How does a binder get a grip on an exposed sheet? At this site, aromatic rings and threonines lay along open strands, with a helix to one side and charged loops around the edges. A partner had to cover the greasy patches while satisfying the polar groups it buried with them.

The target was a Gp84-like domain-containing protein from an unclassified Fromanvirus, possibly just one domain of it: MYQLTLTKHHDPDGTLVVTGDSITKLLEAMNEAADRHGYYTTWIEPRSHGNIFRLDDDTEPVGAWEVSKL

The starting binder was this nanobody: EVQLVESGGGLVQAGGSLRLSCAASGFTYSRRPIYWYRQAPGKEREWVAAIISKAFIEYADSVKGRFTISRDNSKNTVYLQMNSLKPEDTAVYYCNVVEIGRGGRQYDYWGQGTQVTVSS

Backbone model:
């Protein structure tokens, strides 16, 4: 069981947590939703966490994501 | 079809400089992070640098202050300027792009690599 956590840098109440059995499926769902809403994701090595950027203004990240094991 | 071609490698004396290029076709860099990795013989491939957005760049600790990554969107090319080179920097250097496809799937693309050799 894994947990994907998304946070907003300027809205601590904007934390979203999603759980699932597959890291790959969690990341796919995140990437699909990000693309649909005008965002893109990146990762920082190691590839278990990263940043979220707006497509229309990517000078700074607007959020972060992390996958952890439950 | 996404293709990445690295160039600019060679043999250089310690303390010298090289500029690597990563030319892309089949996609546009403007919204895709580009990563540089390197692999020395008998070692695991290691991350070196990333250009993630116009103003957001990250480096591995081992190269900070010596290497500079940049992007020229008009040429669809990313550069790695390597200064103050050390024998420890000897490796094949690769650029890497991850494309997000249908259903949010991640696809890794790698170039063929360019050899950098730093002699003492």
């Amino acid at each position: 069981m894994y947990q994907l956590t998304l946070t907003k840098h300027h809205d601590p109440d904007g934390t979203l947590v999603v759980t699932g059995d597959s890291i790959t499926k969690l990341l796919e769902a995140m990437n699909e939703a990000a693309d649909r809403h005008g965002y893109y994701t990146t990762w920082i090595e190691p590839r278990s966490h990263g940043n979220i950027f707006r497509l229309d203004d990517d000078t700074e990240p607007v959020g972060a994501w992390e996958v952890s094991k439950l | 079809e996404v293709q990445l071609v690295e160039s600019g490698g060679g043999l250089v004396q310690a303390g010298g400089s090289l500029r690597l290029s990563c030319a892309a076709s089949g996609f546009t860099y403007s919204r895709r992070p580009i990563y540089w990795y390197r692999q020395a013989p008998g070692k695991e491939r290691e991350w070196v640098a990333a250009i993630i957005s116009k103003a957001f760049i990250e480096y591995a600790d081992s190269v900070k202050g010596r290497f500079t990554i940049s992007r020229d969107n008009s040429k669809n090319t990313v550069y790695l300027q390597m200064n103050s080179l050390k024998p420890e920097d000897t490796a094949v250097y690769y650029c890497n792009v991850v494309e997000i496809g249908r259903g949010g799937r991640q696809y890794d693309y790698w170039g063929q690599g360019t050899q950098v050799t730093v002699s003492s």

Every structure and binding effect here was computed, and none was measured. Numbering ran sequentially along each chain, without an antibody scheme. All substitutions were in the binder, and each variant was compared with its parent, the best design up to that point.

We begin in CDR2 with I52V, where isoleucine rested against the target's Thr42 and Phe53. The variant tied with its parent on predicted affinity and was set aside. Valine reached both residues, so the missing carbon apparently mattered little.

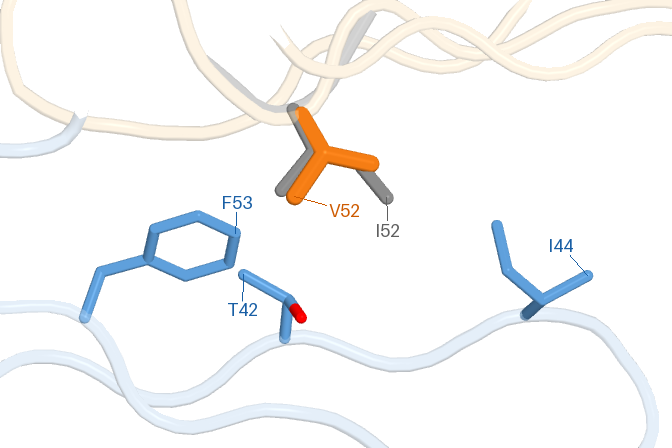
I52V beside the target's Thr42, Ile44 and Phe53, with the old side chain gray, the new one orange and target residues blue. In every panel, a dashed line is a polar contact in that particular model; only those that persist from model to model count as bonds in the text.

Next came I100E, G103P, G104L and D108E, all in CDR3. Ile100 touched the target's Asn31, Gly103 grazed Glu28 and Glu32, the Gly104 backbone hydrogen-bonded to Asn31, and Asp108 formed a salt bridge with Arg47. The predicted hold was far looser, and no reliable binding pose emerged. Replacing two glycines may have denied the loop its shape, but no single substitution could be blamed.

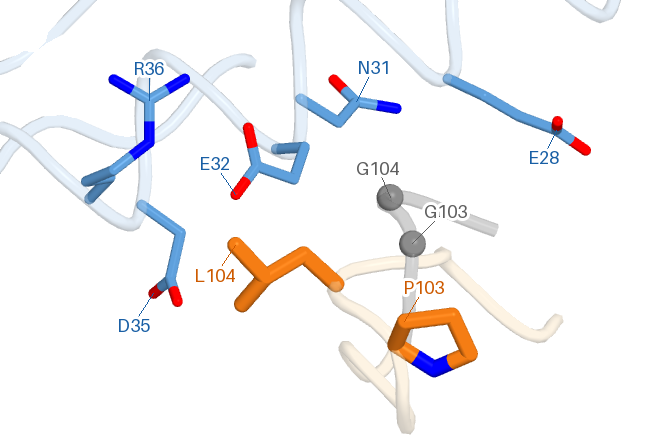
G103P and G104L, laid onto the parent's pose, near the target's Glu28, Asn31, Glu32 and Asp35.

Another variant combined R31L, K54R, V98W and I100G. Arg31 lay against the target's Leu55, Lys54 skimmed Asp58, Val98 met Trp43, and Ile100 met Asn31. So altered, the binder was expected to bind far less strongly. Again it could not be placed with confidence. Tryptophan might have crowded the target's own tryptophan, though that was only one possibility among several.

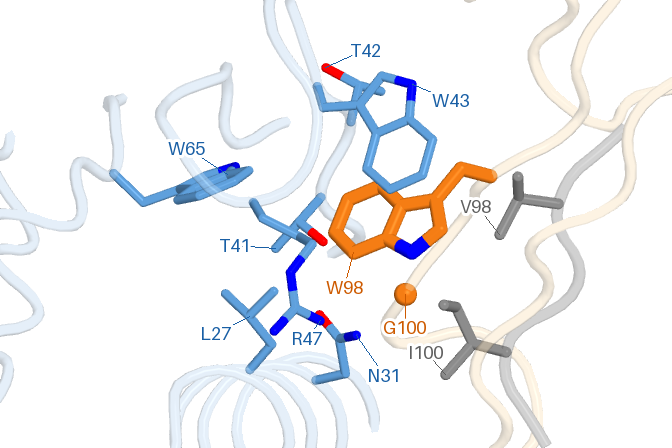
V98W and I100G near the target's Asn31, Thr41, Trp43 and Arg47.

I100V then shortened the side chain touching the target's Asn31. Predicted engagement was comparable to the parent's. Valine preserved the contact, suggesting that a smaller branched residue sufficed, and the parent stayed.

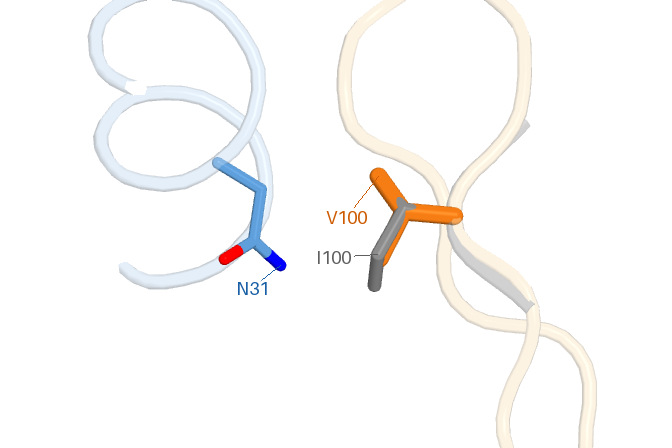
I100V beside the target's Asn31.

In CDR1, R31I replaced the arginine lying against the target's Leu55. For predicted binding this was likely a wash, and it was not kept. Isoleucine found no steady partner, while the binder's Trp47 and Ala55 picked up the target's Ile44 and Thr59, perhaps compensating.

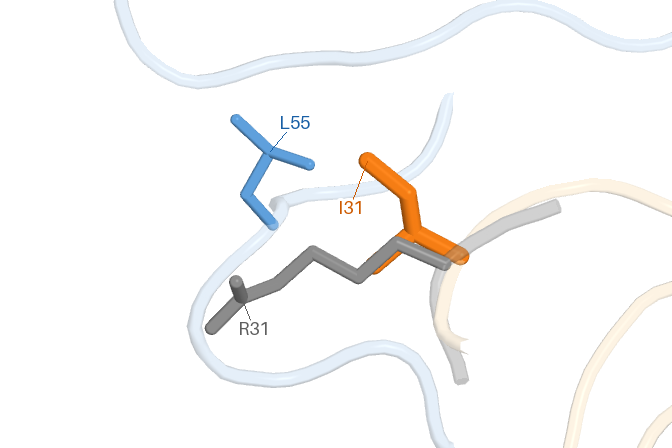
R31I near the target's Leu55.

Now consider I52L, F56Y, Y107D and D108E together. Ile52 touched the target's Thr42 and Phe53, Phe56 touched Phe53 and Pro61, Tyr107 had no regular partner, and Asp108 paired with Arg47. This variant won on predicted affinity and became the parent.

Leu52 and Tyr56 kept the old contacts, and Asp107 remained unengaged. The longer Glu108 retained the salt bridge and also reached the target's Trp43. CDR3 traded its Asn31 contacts for new ones: Ile100 met the target's Tyr40, the Gly103 backbone hydrogen-bonded to Asp35, and Gln106 bonded to the backbone of Thr41. The binder's Asn96 lost its bond to Arg47. A better-seated loop was a plausible explanation, but the credit belonged to the set.

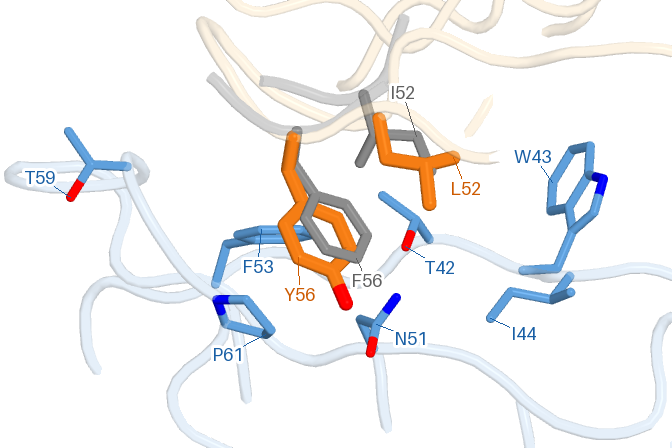
I52L and F56Y near the target's Thr42, Phe53 and Pro61.

K54R exchanged one positive residue for another, where lysine only brushed the target's Asp58. The modelled hold was neither firmer nor looser, so lysine stayed. Arginine was just as peripheral, and a new hydrogen bond from the binder's Leu52 backbone to the target's Tyr40 brought no evident benefit.

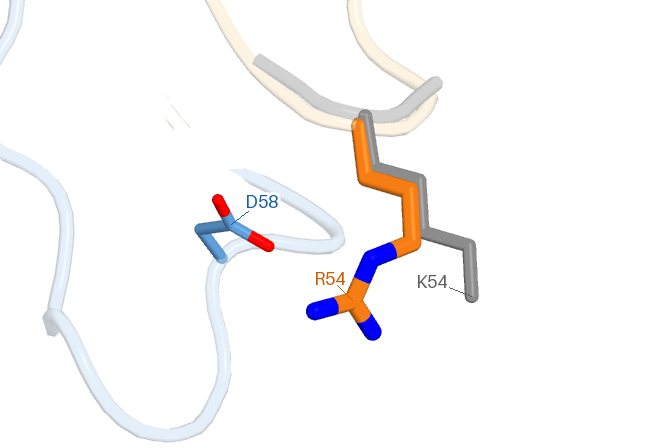
K54R near the target's Asp58.

G101A and G104K added side chains to CDR3, where Gly101 grazed the target's Asp35 and Gly104 grazed Asn31, Glu32 and Asp35. With these, the binder was predicted to bind less strongly. Ala101 now touched Asn31 and Lys104 touched Glu32, but the binder's Gln106 gave up a hydrogen bond to the target's Thr41 for one to Asn31. The added helix contacts may have drawn the loop away from the strand.

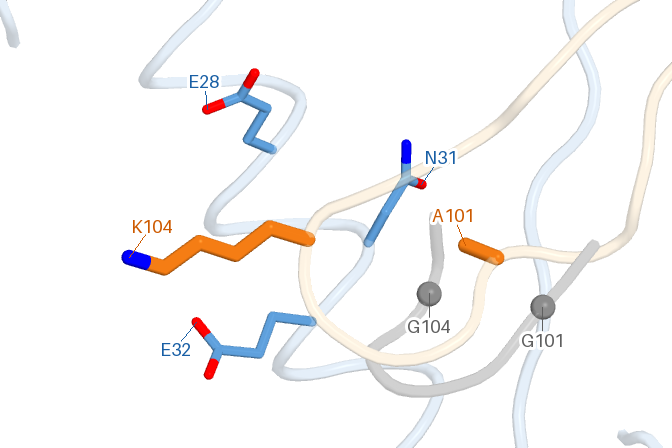
G101A and G104K near the target's Glu28, Asn31 and Glu32, with the parent laid onto the new pose.

S53G removed a CDR2 side chain that touched the target's Phe53 and Asp58 and hydrogen-bonded to the Asp58 backbone. Predicted engagement improved, and the glycine was carried forward. It made only glancing contacts itself, but the neighboring Lys54 settled against Asp58 and formed a backbone-to-backbone hydrogen bond with it. Removing the side chain presumably let the two main chains come together.

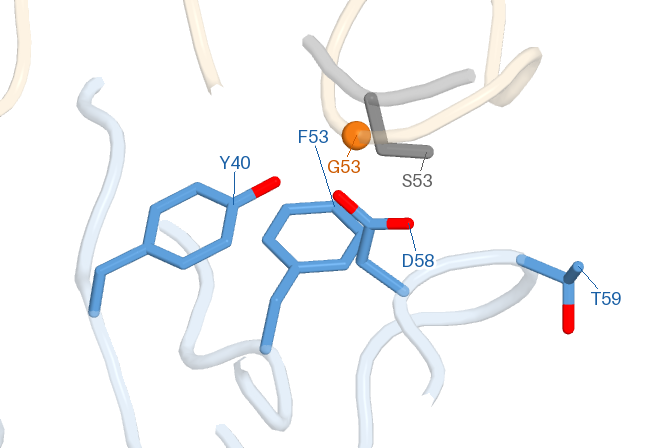
S53G near the target's Tyr40, Phe53, Asp58 and Thr59.

Then came Y56T with G104D. Tyr56 spanned the target's Phe53 and Pro61, while Gly104 sat lightly by Asn31 and Asp35. The pair was likely a large setback for predicted binding. Threonine kept Phe53 but lost Pro61, and despite some new contacts elsewhere, CDR3 lost its hydrogen bonds to the target's Asp35 and Thr41. Both the missing ring and a new acid beside an acidic helix could have contributed.

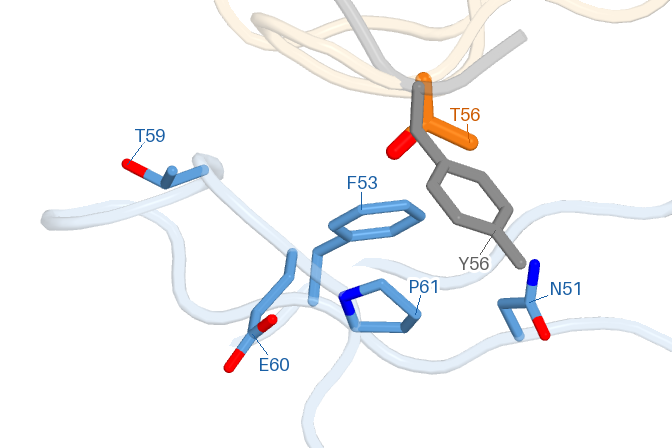
Y56T near the target's Phe53 and Pro61.

R31I returned, this time with A55V. In this parent, Arg31 touched the target's Leu55 and hydrogen-bonded to its backbone, while Ala55 had no steady contact. The variant came out ahead on predicted affinity, and both substitutions were kept.

Ile31 sat free, but Val55 reached the target's Thr59. The binder's Arg32 now touched Tyr40, bonded to the Leu55 backbone and formed a salt bridge with Asp58. The earlier tie for R31I made valine a tempting explanation, but the parent had changed since, and A55V was never tried alone.

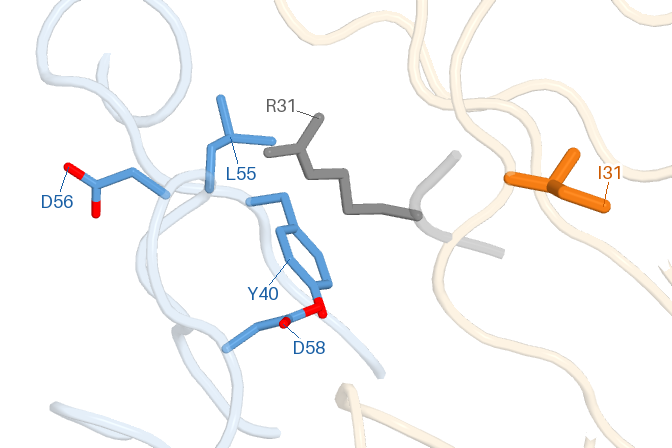
R31I near the target's Tyr40, Leu55 and Asp58.

K54R was also revisited, now that Lys54 touched the target's Asp58 and Thr59 and shared a backbone bond with Asp58. The computed hold was essentially unchanged, and the parent stood. Arginine lost Thr59 but kept that bond, as one might expect of an interaction made by the main chain.

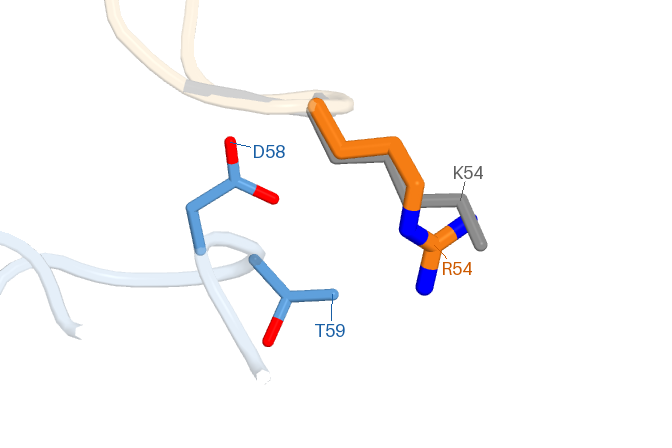
K54R beside the target's Asp58 and Thr59.

Y35F and G53A each altered a single small group. Tyr35 lay against the target's Trp43 and hydrogen-bonded to its backbone, and Gly53 skimmed Tyr40, Phe53 and Asp58. This binder was expected to bind less strongly. Phe35 kept the ring contact but had no hydroxyl for the bond. Ala53 pressed against Phe53 and Asp58, and hydrogen bonds from the binder's Arg32, Leu52 and Lys54 disappeared. The methyl may have wedged the backbones apart, although the two effects could not be separated.

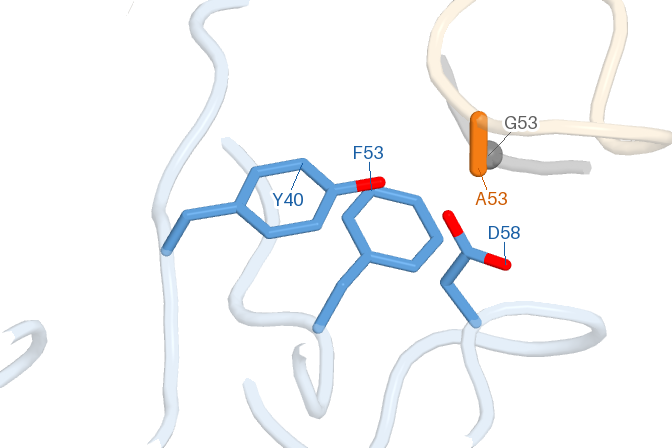
G53A near the target's Tyr40, Phe53 and Asp58.

Y35I changed that tyrosine alone, with its ring contact and hydrogen bond to the target's Trp43. Predicted engagement was sharply reduced. Isoleucine scarcely reached Trp43 or Ile44, and the binder's Arg32 and Lys54 each lost an interaction. Hydrophobicity alone apparently could not replace the reach and hydroxyl of tyrosine.

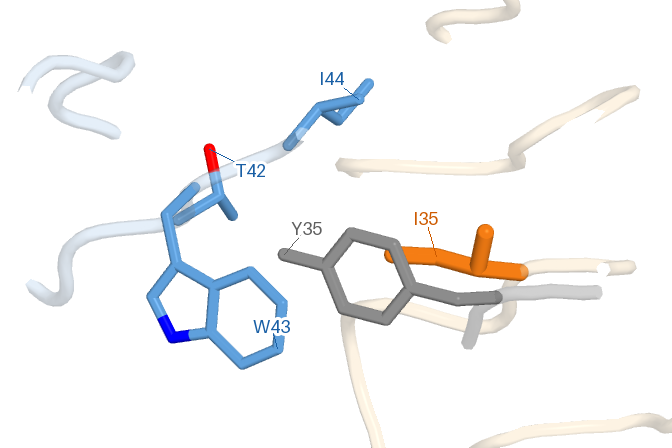
Y35I near the target's Thr42, Trp43 and Ile44.

P33H and G104Y introduced two aromatic rings. Pro33 rested on the target's Thr42, and Gly104 brushed Asn31 and Asp35. For predicted binding, this was likely a major step backward. Yet His33 touched Tyr40, Thr42 and Trp43 and bonded to the Thr41 backbone, while Tyr104 met Asn31 and Glu32. Backbone hydrogen bonds from the binder's Leu52 and Gly103 were lost, so the extra bulk may have disturbed the surrounding fit.

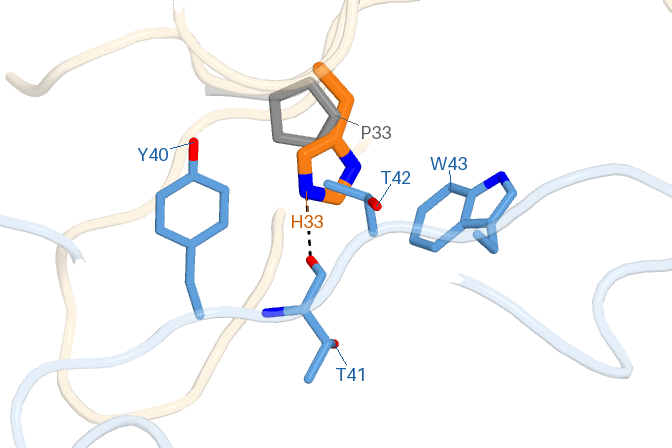
P33H near the target's Tyr40, Thr41, Thr42 and Trp43.

R32L was paired with I57T. Arg32 touched the target's Tyr40, bonded to the Leu55 backbone and formed a salt bridge with Asp58, whereas Ile57 had no regular partner. The variant won on predicted affinity and became the parent. Neither new residue made steady contact. The binder's Ile31 moved against Tyr40, and Leu52 lost its backbone bond to that residue. These contacts did not readily explain the gain.

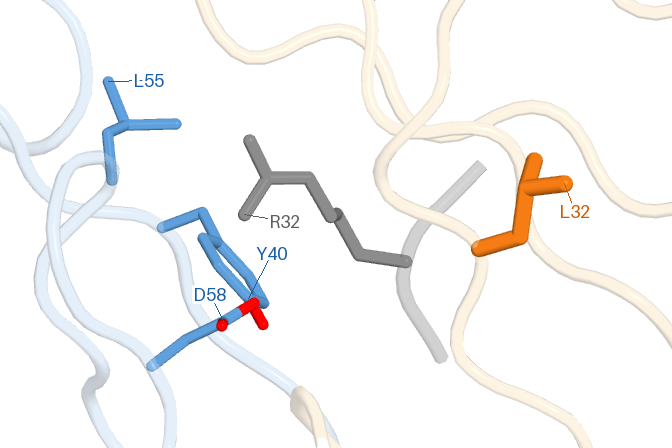
R32L near the target's Tyr40, Leu55 and Asp58.

Y35F, G53L, Y56Q and E58D were then combined. Tyr35 held the target's Trp43, Gly53 skimmed Tyr40, Phe53 and Asp58, Tyr56 covered Phe53 and Pro61, and the binder's Glu58 touched the target's Ile44. The predicted hold was far looser, with no dependable pose. Losing a hydroxyl and a ring while filling the space at position 53 plausibly disrupted several supports at once.

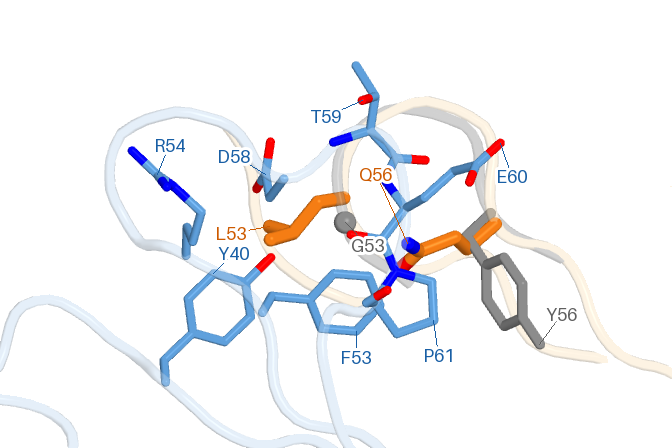
G53L and Y56Q, laid onto the parent's pose, near the target's Tyr40, Phe53, Asp58 and Pro61.

The best design overall therefore carried R31I, R32L, I52L, S53G, A55V, F56Y, I57T, Y107D and D108E. It was predicted to bind far better than the start, with a confidently modelled interface.

Its sequence was: EVQLVESGGGLVQAGGSLRLSCAASGFTYSILPIYWYRQAPGKEREWVAAILGKVYTEYADSVKGRFTISRDNSKNTVYLQMNSLKPEDTAVYYCNVVEIGRGGRQDEYWGQGTQVTVSS

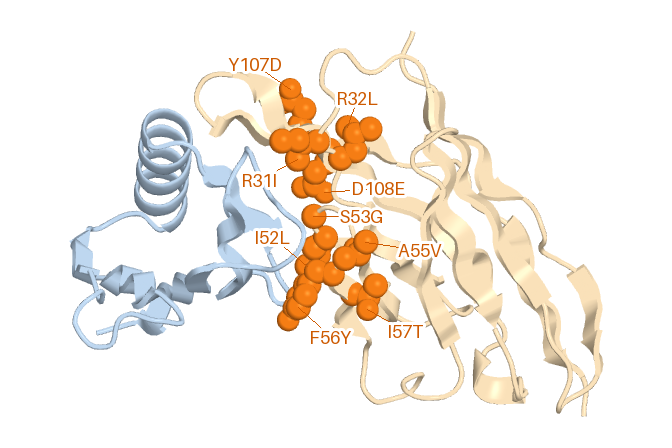
The final complex, with the target pale blue, the binder pale orange and side chains that differ from the start shown as orange spheres.

So what did this target want? At its Trp43, the predictions favored tyrosine at binder position 35, offering both a ring and a hydroxyl, with Val98 alongside. Around the target's Thr42, Phe53 and Pro61, they favored Pro33, a branched aliphatic residue at 52 and an aromatic at 56. Ile31 and Ile100 covered the target's Tyr40, and Val55 met Thr59. The target's Arg47 was paired with an acid at 108, while the framework's Tyr37 and Trp47, never varied, engaged Glu45, with Tyr37 also bonding to Arg47.

The predictions also favored leaving room. Glycine at binder position 53 appeared to let the backbone at 54 bond to the target's Asp58, with either lysine or arginine there. A glycine-rich CDR3 accompanied the bonds from Gly103 to the target's Asp35 and from Gln106 to Thr41. The things to avoid were losing the rings at 35 and 56 and adding bulk at 33, 53 or 104, though most of that evidence came from combined substitutions. Extra contacts were no guarantee of better predicted binding when they came at the cost of existing hydrogen bonds.